User: The target is DenA endonuclease II.

Target sequence: MESKVYRMSLDKCGRIDRSFIKCGELRNCVYCIEIDGVIVYVGKAKDMWKRLDTYRNSKYWREANPSNILKTARLEMAIKKRKRVNLIVTTHDEETYHDYEINMIRKINPEWNKQHYDKANKKPENTLQPIDEAV

Starting minibinder sequence: MKDLIFPEFIQLNDIDTVLQAFRQDNGEIKIFIIFDAGETIDELALIFPASTPVEELIRRGEARVRSIVGGRTPEELGEEIREARERERQ

Computed backbone of the complex, before any changes:
């Protein structure tokens, strides 16, 4: 199994650049996000190019998963601060990539995989009282 | 949620926060604050009049984030949020 490593960067609009791959080029993927030599997240993607669109758009779309919104912002900031941000991708069979992702998460225990947005425990709107709102 | 006005990223005391401002159907502006609360990611919202300028929205959103964060770490903030949830259930 061969891994591919891509240095992550921002395009002219300040979004995660995905021009280093094409749609369909990397399929049934497990990927790691590595910042300054530390793997902070492990994920999976049926199509890596399409998955990177999530990291380009999540903070602009209210219905996006809050963890993807935060992850996107963290990646953008790390790149702006000139940290070394790498995307490490392995491709697999359709039947095996899900299990491979689970095993990598268990082995590495990445910091960003530990956090959860629990929609069932979501606080009512304005859970913390606003200061000087609607003035 | 009709129209996005901005996202903004704020980092205080290692607490990462995103502000998303949306114009609602009734014209009011809602800012969602999504933030790192240690083991959880939490959110809350602020509501502003339709006429509020973008600069003011950002300034007020940042002030609210600063108030939420205080001098706390992500773990300390998460603990306080868990305690607040427990009080509300009681």

Everything said here about structures and binding comes from computational prediction, not measurement. In the first round, what does Glu43Tyr/Phe48Trp do to the binder?

Advisor: It brings a large predicted loss. Binder Glu43, on strand 4, forms a salt bridge with target Arg62, hydrogen-bonds to Tyr117 and lies against Lys122, while binder Phe48 only grazes target Ala134. The variant has no reliable modelled placement. Trading an acid for a bulky ring beside basic residues may be the cause, but the edits are not separated.

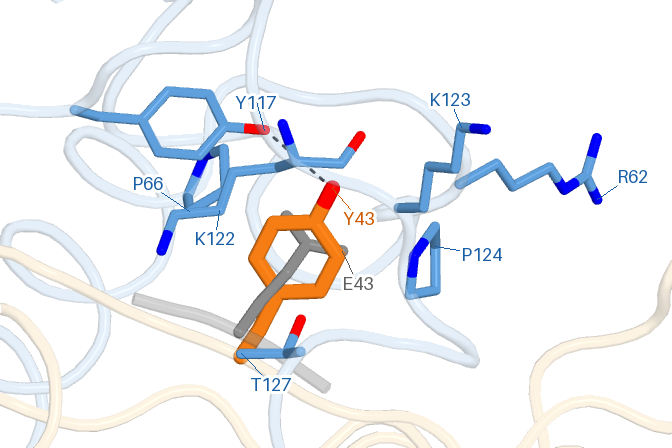
Glu43Tyr, with the old side chain gray, the new one orange, and target residues including Arg62, Tyr117 and Lys122 blue. Dashes in these pictures mark polar contacts in a single prediction; the text follows the consensus of the predictions, so the two can differ.

User: With the start still the parent sequence, what about Ile34Val?

Advisor: By the model, that design is far less likely to bind. Binder Ile34, on strand 3, rests against target Ile69, and with valine no dependable complex emerges. Valine is only one carbon smaller, which suggests that this hydrophobic contact needs isoleucine's full reach.

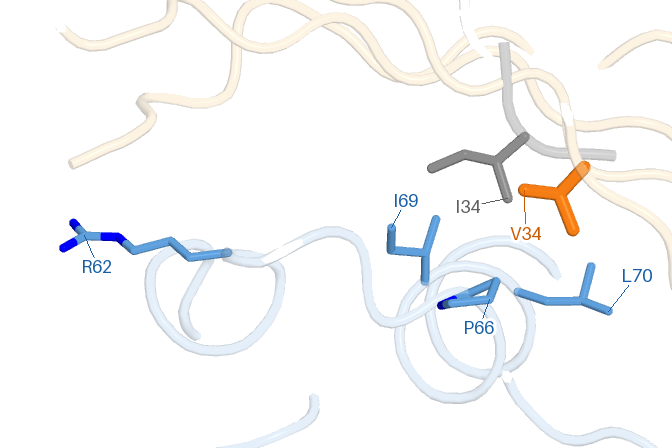
Ile34Val, shown with target Arg62, Pro66, Ile69 and Leu70.

User: How does Arg60His fare?

Advisor: Predicted affinity is about the same. Binder Arg60, in helix 1, skims target Glu133, and histidine skims Asp132 instead. The binder shifts and its Pro49 meets target Ile131, without evident benefit. Position 60 seems peripheral, and the edit is not kept.

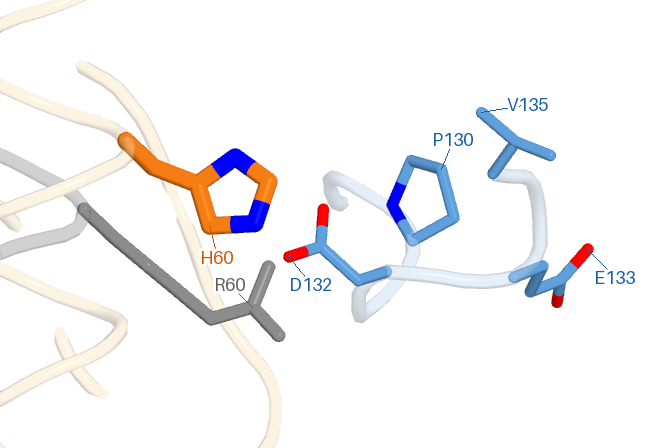
Arg60His, shown with target Pro130, Asp132, Glu133 and Val135.

User: And Gln11Glu?

Advisor: Predicted affinity decreases sharply. Binder Gln11, on strand 1, hydrogen-bonds to target Lys81, and the glutamate variant cannot be placed with confidence. An acid might be expected to suit a lysine, so the contacts do not explain this result.

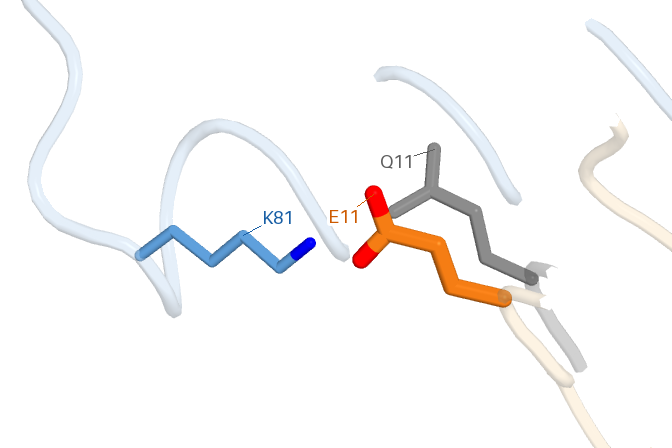
Gln11Glu beside target Lys81, with the variant laid onto the parent's pose.

User: What happens with Gln20Glu?

Advisor: This is expected to be a much weaker binder. Binder Gln20, on strand 2, hydrogen-bonds to the backbone of target Lys59 and leans on Ile69. The variant's position is uncertain. Glutamate lacks the amide's hydrogen-bond donor and puts a charge beside a hydrophobic residue, and either could be costly.

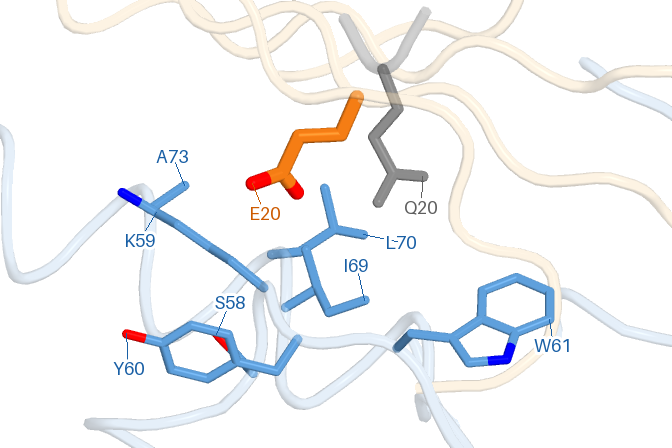
Gln20Glu, with target residues including Lys59, Tyr60 and Ile69.

User: The next round is Thr17Tyr/Phe32Glu. How does it compare?

Advisor: Its predicted affinity is lower. Binder Thr17, on strand 2, brushes target Leu70, and binder Phe32, on strand 3, lies against target Arg62. Afterwards the binder shifts, and neither new residue keeps a steady target contact. Arginine may favor an aromatic face over an acid here, though the tyrosine could also be responsible.

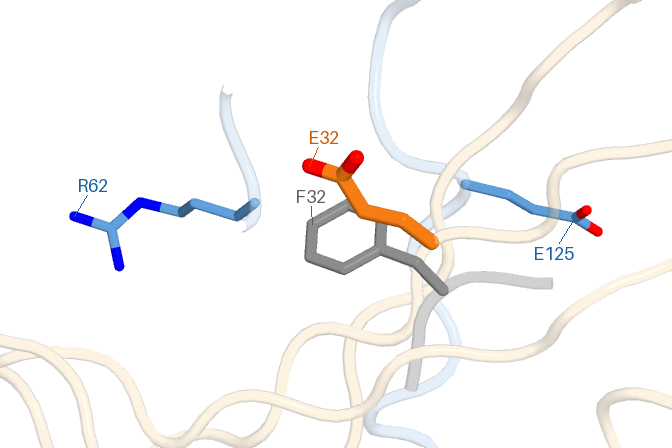
Phe32Glu, shown with target Arg62 and Glu125.

User: What does Val18Gly do?

Advisor: The predicted loss is large. Binder Val18, on strand 2, sits against target Ile69 and Leu70, and the glycine variant finds no convincing fit. Removing the side chain probably leaves a gap over that hydrophobic patch, and glycine may also loosen the strand.

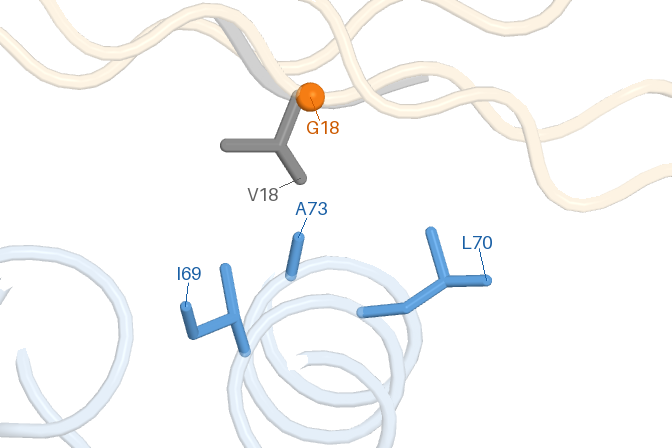
Val18Gly near target Ile69, Leu70 and Ala73, with the variant laid onto the parent's pose.

User: And Phe9Asp/Glu43Asp?

Advisor: The model makes this variant far less likely to bind, and gives it no trustworthy placement. Binder Phe9, on strand 1, covers target Ala73, Arg74 and Met77, a surface that a small acid would probably cover poorly. The other edit shortens the binder acid that reaches target Arg62. This round alone cannot apportion the loss.

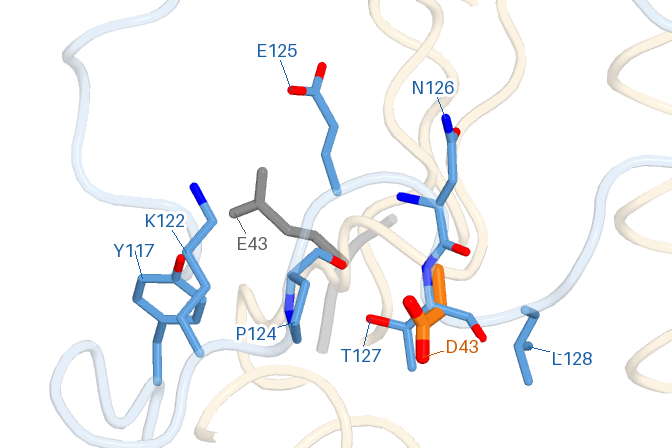
Glu43Asp in the double variant, laid onto the parent's pose, with target residues including Tyr117 and Lys122.

User: What about Glu43Asp alone?

Advisor: Predicted affinity increases, and this becomes the parent sequence. Binder Asp43 gives up the salt bridge to target Arg62 but still hydrogen-bonds to Tyr117 and touches Lys122. Binder Ile41 now reaches target Tyr117 too, and binder Pro49 meets target Ile131. The shorter acid may let strand 4 settle closer. The result also points to Phe9Asp as the damaging edit in the previous round.

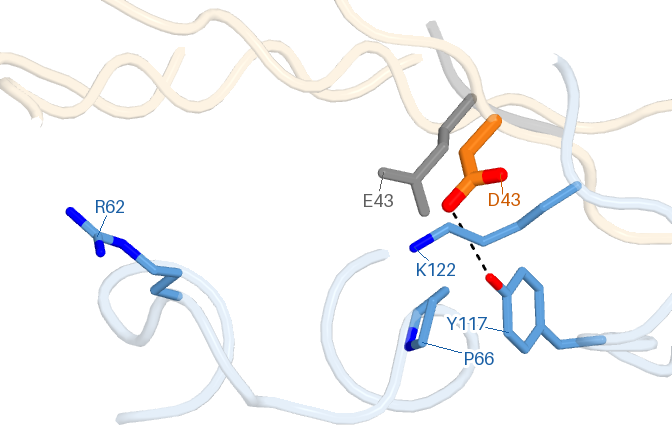
Glu43Asp, shown with target Arg62, Pro66, Tyr117 and Lys122.

User: How does Pro7Phe do on that parent sequence?

Advisor: It is expected to be a stronger binder, and the edit is carried forward. Binder Pro7, on strand 1, touches target Lys59 and Tyr60, whereas phenylalanine spans Lys59, Ile69 and Ala73. The ring plausibly extends the hydrophobic cover, and it suits a strand better than proline does. Binder Phe22 picks up target Tyr60, and binder Asp42 pairs with target Lys122. Against that, binder Arg85 nears the same positive lysine, and binder Asp43 and Pro49 lose their packing with target Lys122 and Ile131, respectively.

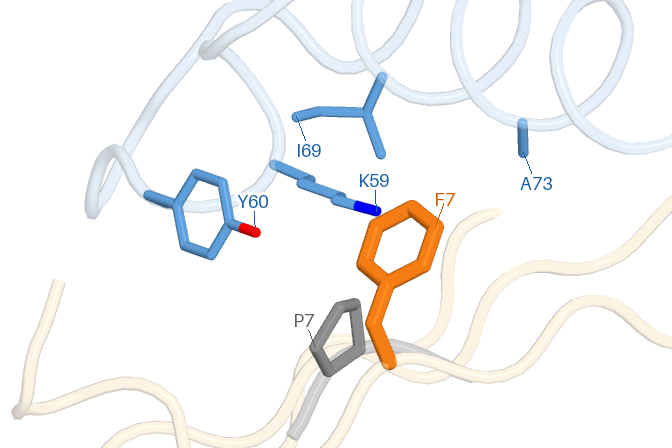
Pro7Phe, shown with target Lys59, Tyr60, Ile69 and Ala73.

User: What comes of Val18Met/Asp43Trp?

Advisor: A predicted loss. In the parent sequence, Val18 touches target Leu70, while binder Asp43 hydrogen-bonds to target Tyr117 and forms a salt bridge with Lys122. The variant docks differently, with its Met18 against target Glu76, Met77 and Lys80, and its Trp43 against target Ile69, Leu70 and Lys122. The added bulk may not fit the earlier arrangement, though neither edit is isolated.

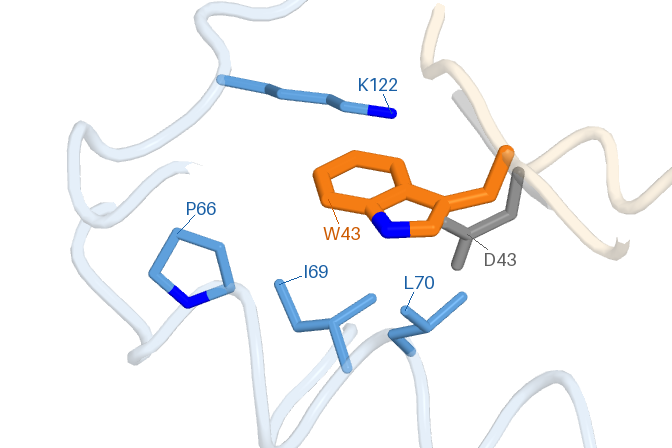
Asp43Trp near target Pro66, Ile69, Leu70 and Lys122, with the old binder laid onto the new pose.

User: And Ala45Lys?

Advisor: By the model, it is about as likely to bind, so the parent sequence stays. Binder Ala45, on strand 4, hardly reaches target Glu125. Lysine lies against that glutamate but also approaches the target's positive Lys122, which loses its salt bridge to binder Asp42. These effects may cancel.

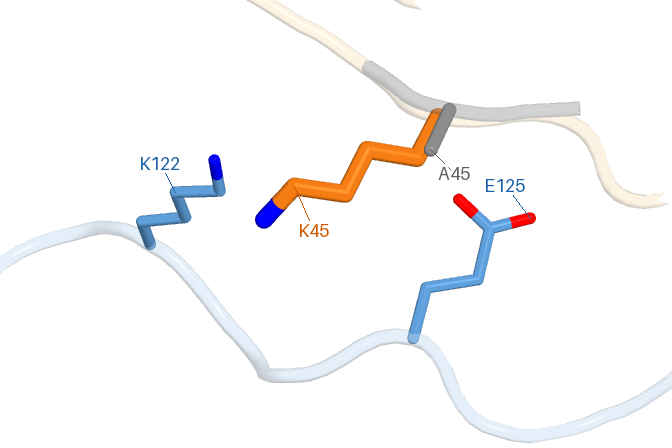
Ala45Lys, shown with target Lys122 and Glu125.

User: What does Asp16Asn change?

Advisor: Predicted affinity holds level, and the edit is not kept. Binder Asp16, on strand 2, forms a salt bridge with target Arg74, and asparagine stays against it without the charge pairing. Target Leu70 trades binder Val18 for Ile34, and binder Asp36 and Glu39 gain packing with target Gln115 and Lys114. The charge seems dispensable, perhaps because binder Asp36 also pairs with that arginine.

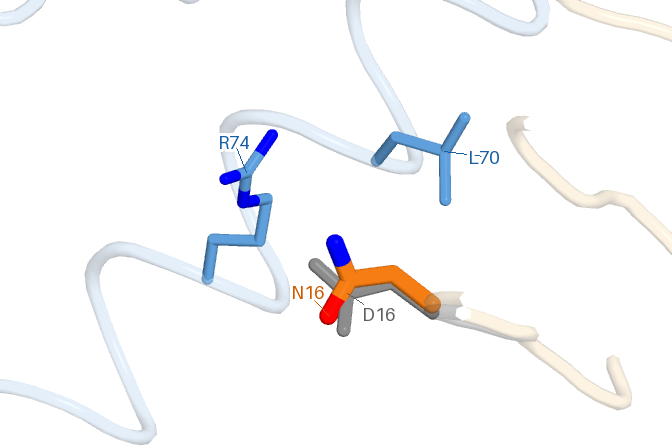
Asp16Asn, shown with target Leu70 and Arg74.

User: How about Arg64Trp?

Advisor: There is no clear predicted gain or loss. Binder Arg64, in helix 1, makes only glancing contact with target Asp132, as tryptophan does with Pro130. The ring apparently has little to rest on. A backbone hydrogen bond from binder Arg23 to target Arg62 disappears, as does the salt bridge from binder Asp43 to target Lys122, at no evident cost. The parent sequence is unchanged.

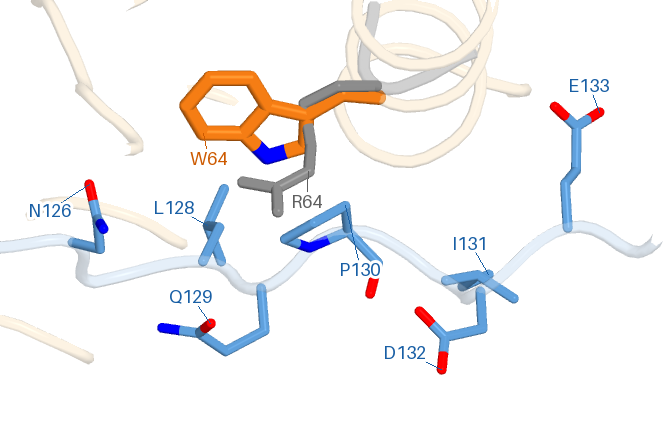
Arg64Trp, with target residues including Pro130, Ile131 and Asp132.

User: What is the outcome for Ile41Asn?

Advisor: Predicted affinity is far lower. Binder Ile41, on strand 4, nestles among target Pro66, Ser67, Leu70, Gln115 and Tyr117, and its backbone hydrogen-bonds to that of target His116. Asparagine only brushes Gln115 and Tyr117. The binder shifts, and its Gly38 and Glu39 lose their backbone hydrogen bonds to target Gln115 and His116. The hydrophobic side chain probably anchors this whole stretch.

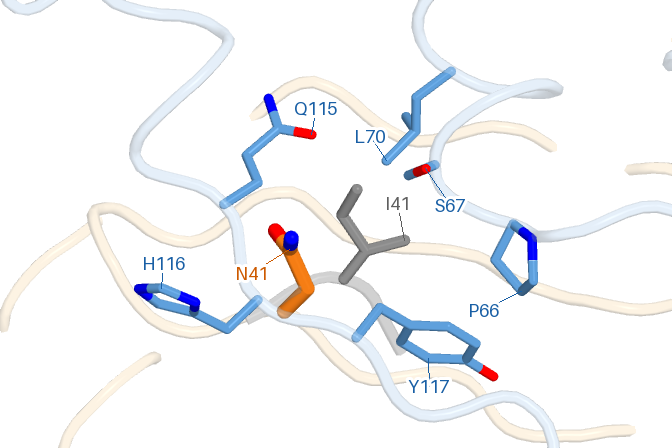
Ile41Asn, with target residues including Leu70, Gln115, His116 and Tyr117.

User: And Thr40Ile/Glu88Arg?

Advisor: This is a predicted gain, and both edits are kept. Binder position 40, on strand 4, just grazes target His116 before and after. In helix 2, binder Glu88 skims target Lys123, and arginine skims both Asn121 and Lys123. Elsewhere, binder Ile34 replaces Val18 against target Leu70, and binder Asp36 and Glu39 settle against target Gln115 and Lys114, while binder Gly38 loses its hydrogen bond. Similar packing changes accompany Asp16Asn without a gain, so the contacts do not explain the result, and neither edit can take the credit.

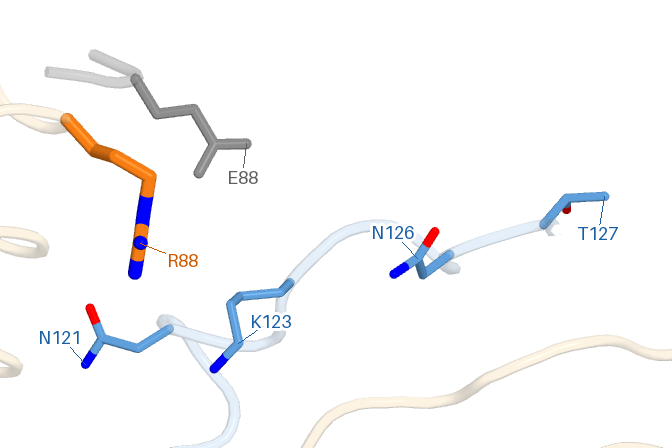
Glu88Arg, shown with target Asn121, Lys123, Asn126 and Thr127.

User: Which design ranks highest overall?

Advisor: The one carrying Pro7Phe/Thr40Ile/Glu43Asp/Glu88Arg. Its interface is confidently predicted, and it is expected to be a much stronger binder than the start.

Its sequence is: MKDLIFFEFIQLNDIDTVLQAFRQDNGEIKIFIIFDAGEIIDDLALIFPASTPVEELIRRGEARVRSIVGGRTPEELGEEIREARERRRQ

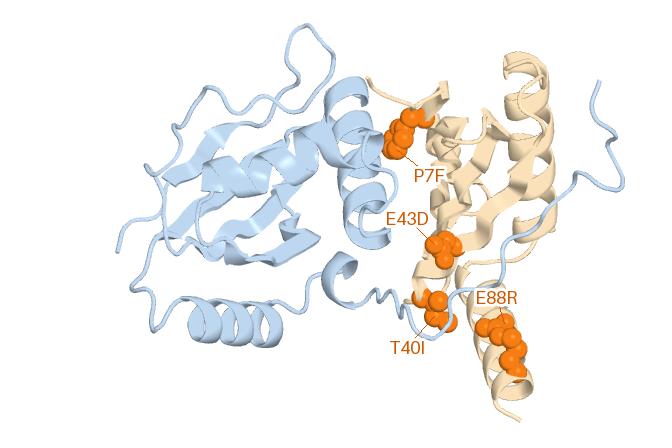
The whole final complex, with the target pale blue, the binder pale orange, and side chains that differ from the start as orange spheres.

User: What does this target want from a binder?

Advisor: The predictions favor a sheet that lays hydrophobic side chains along the target helix from Pro66 to Met77. On the binder, that means phenylalanine at 7 and 9, valine at 18, and isoleucine at 34 and 41. Binder Glu39 and Ile41 also pair their backbones with target His116.

Around that core, the predictions favor glutamine over glutamate at binder positions 11 and 20, and a short acid at 43, facing target Tyr117 and Lys122. Binder Asp16 and Asp36 meet target Arg74, although asparagine serves about as well at 16. The edits tried at binder positions 45, 60 and 64 make little difference, while Ile40 and Arg88 are supported only as a pair.

By the model, the main things to avoid are shrinking the hydrophobic anchors, making them polar, and turning either glutamine into an acid. Large aromatics at binder position 43 and an acid at 32 also look unfavorable, with less certainty because each appears only alongside another edit.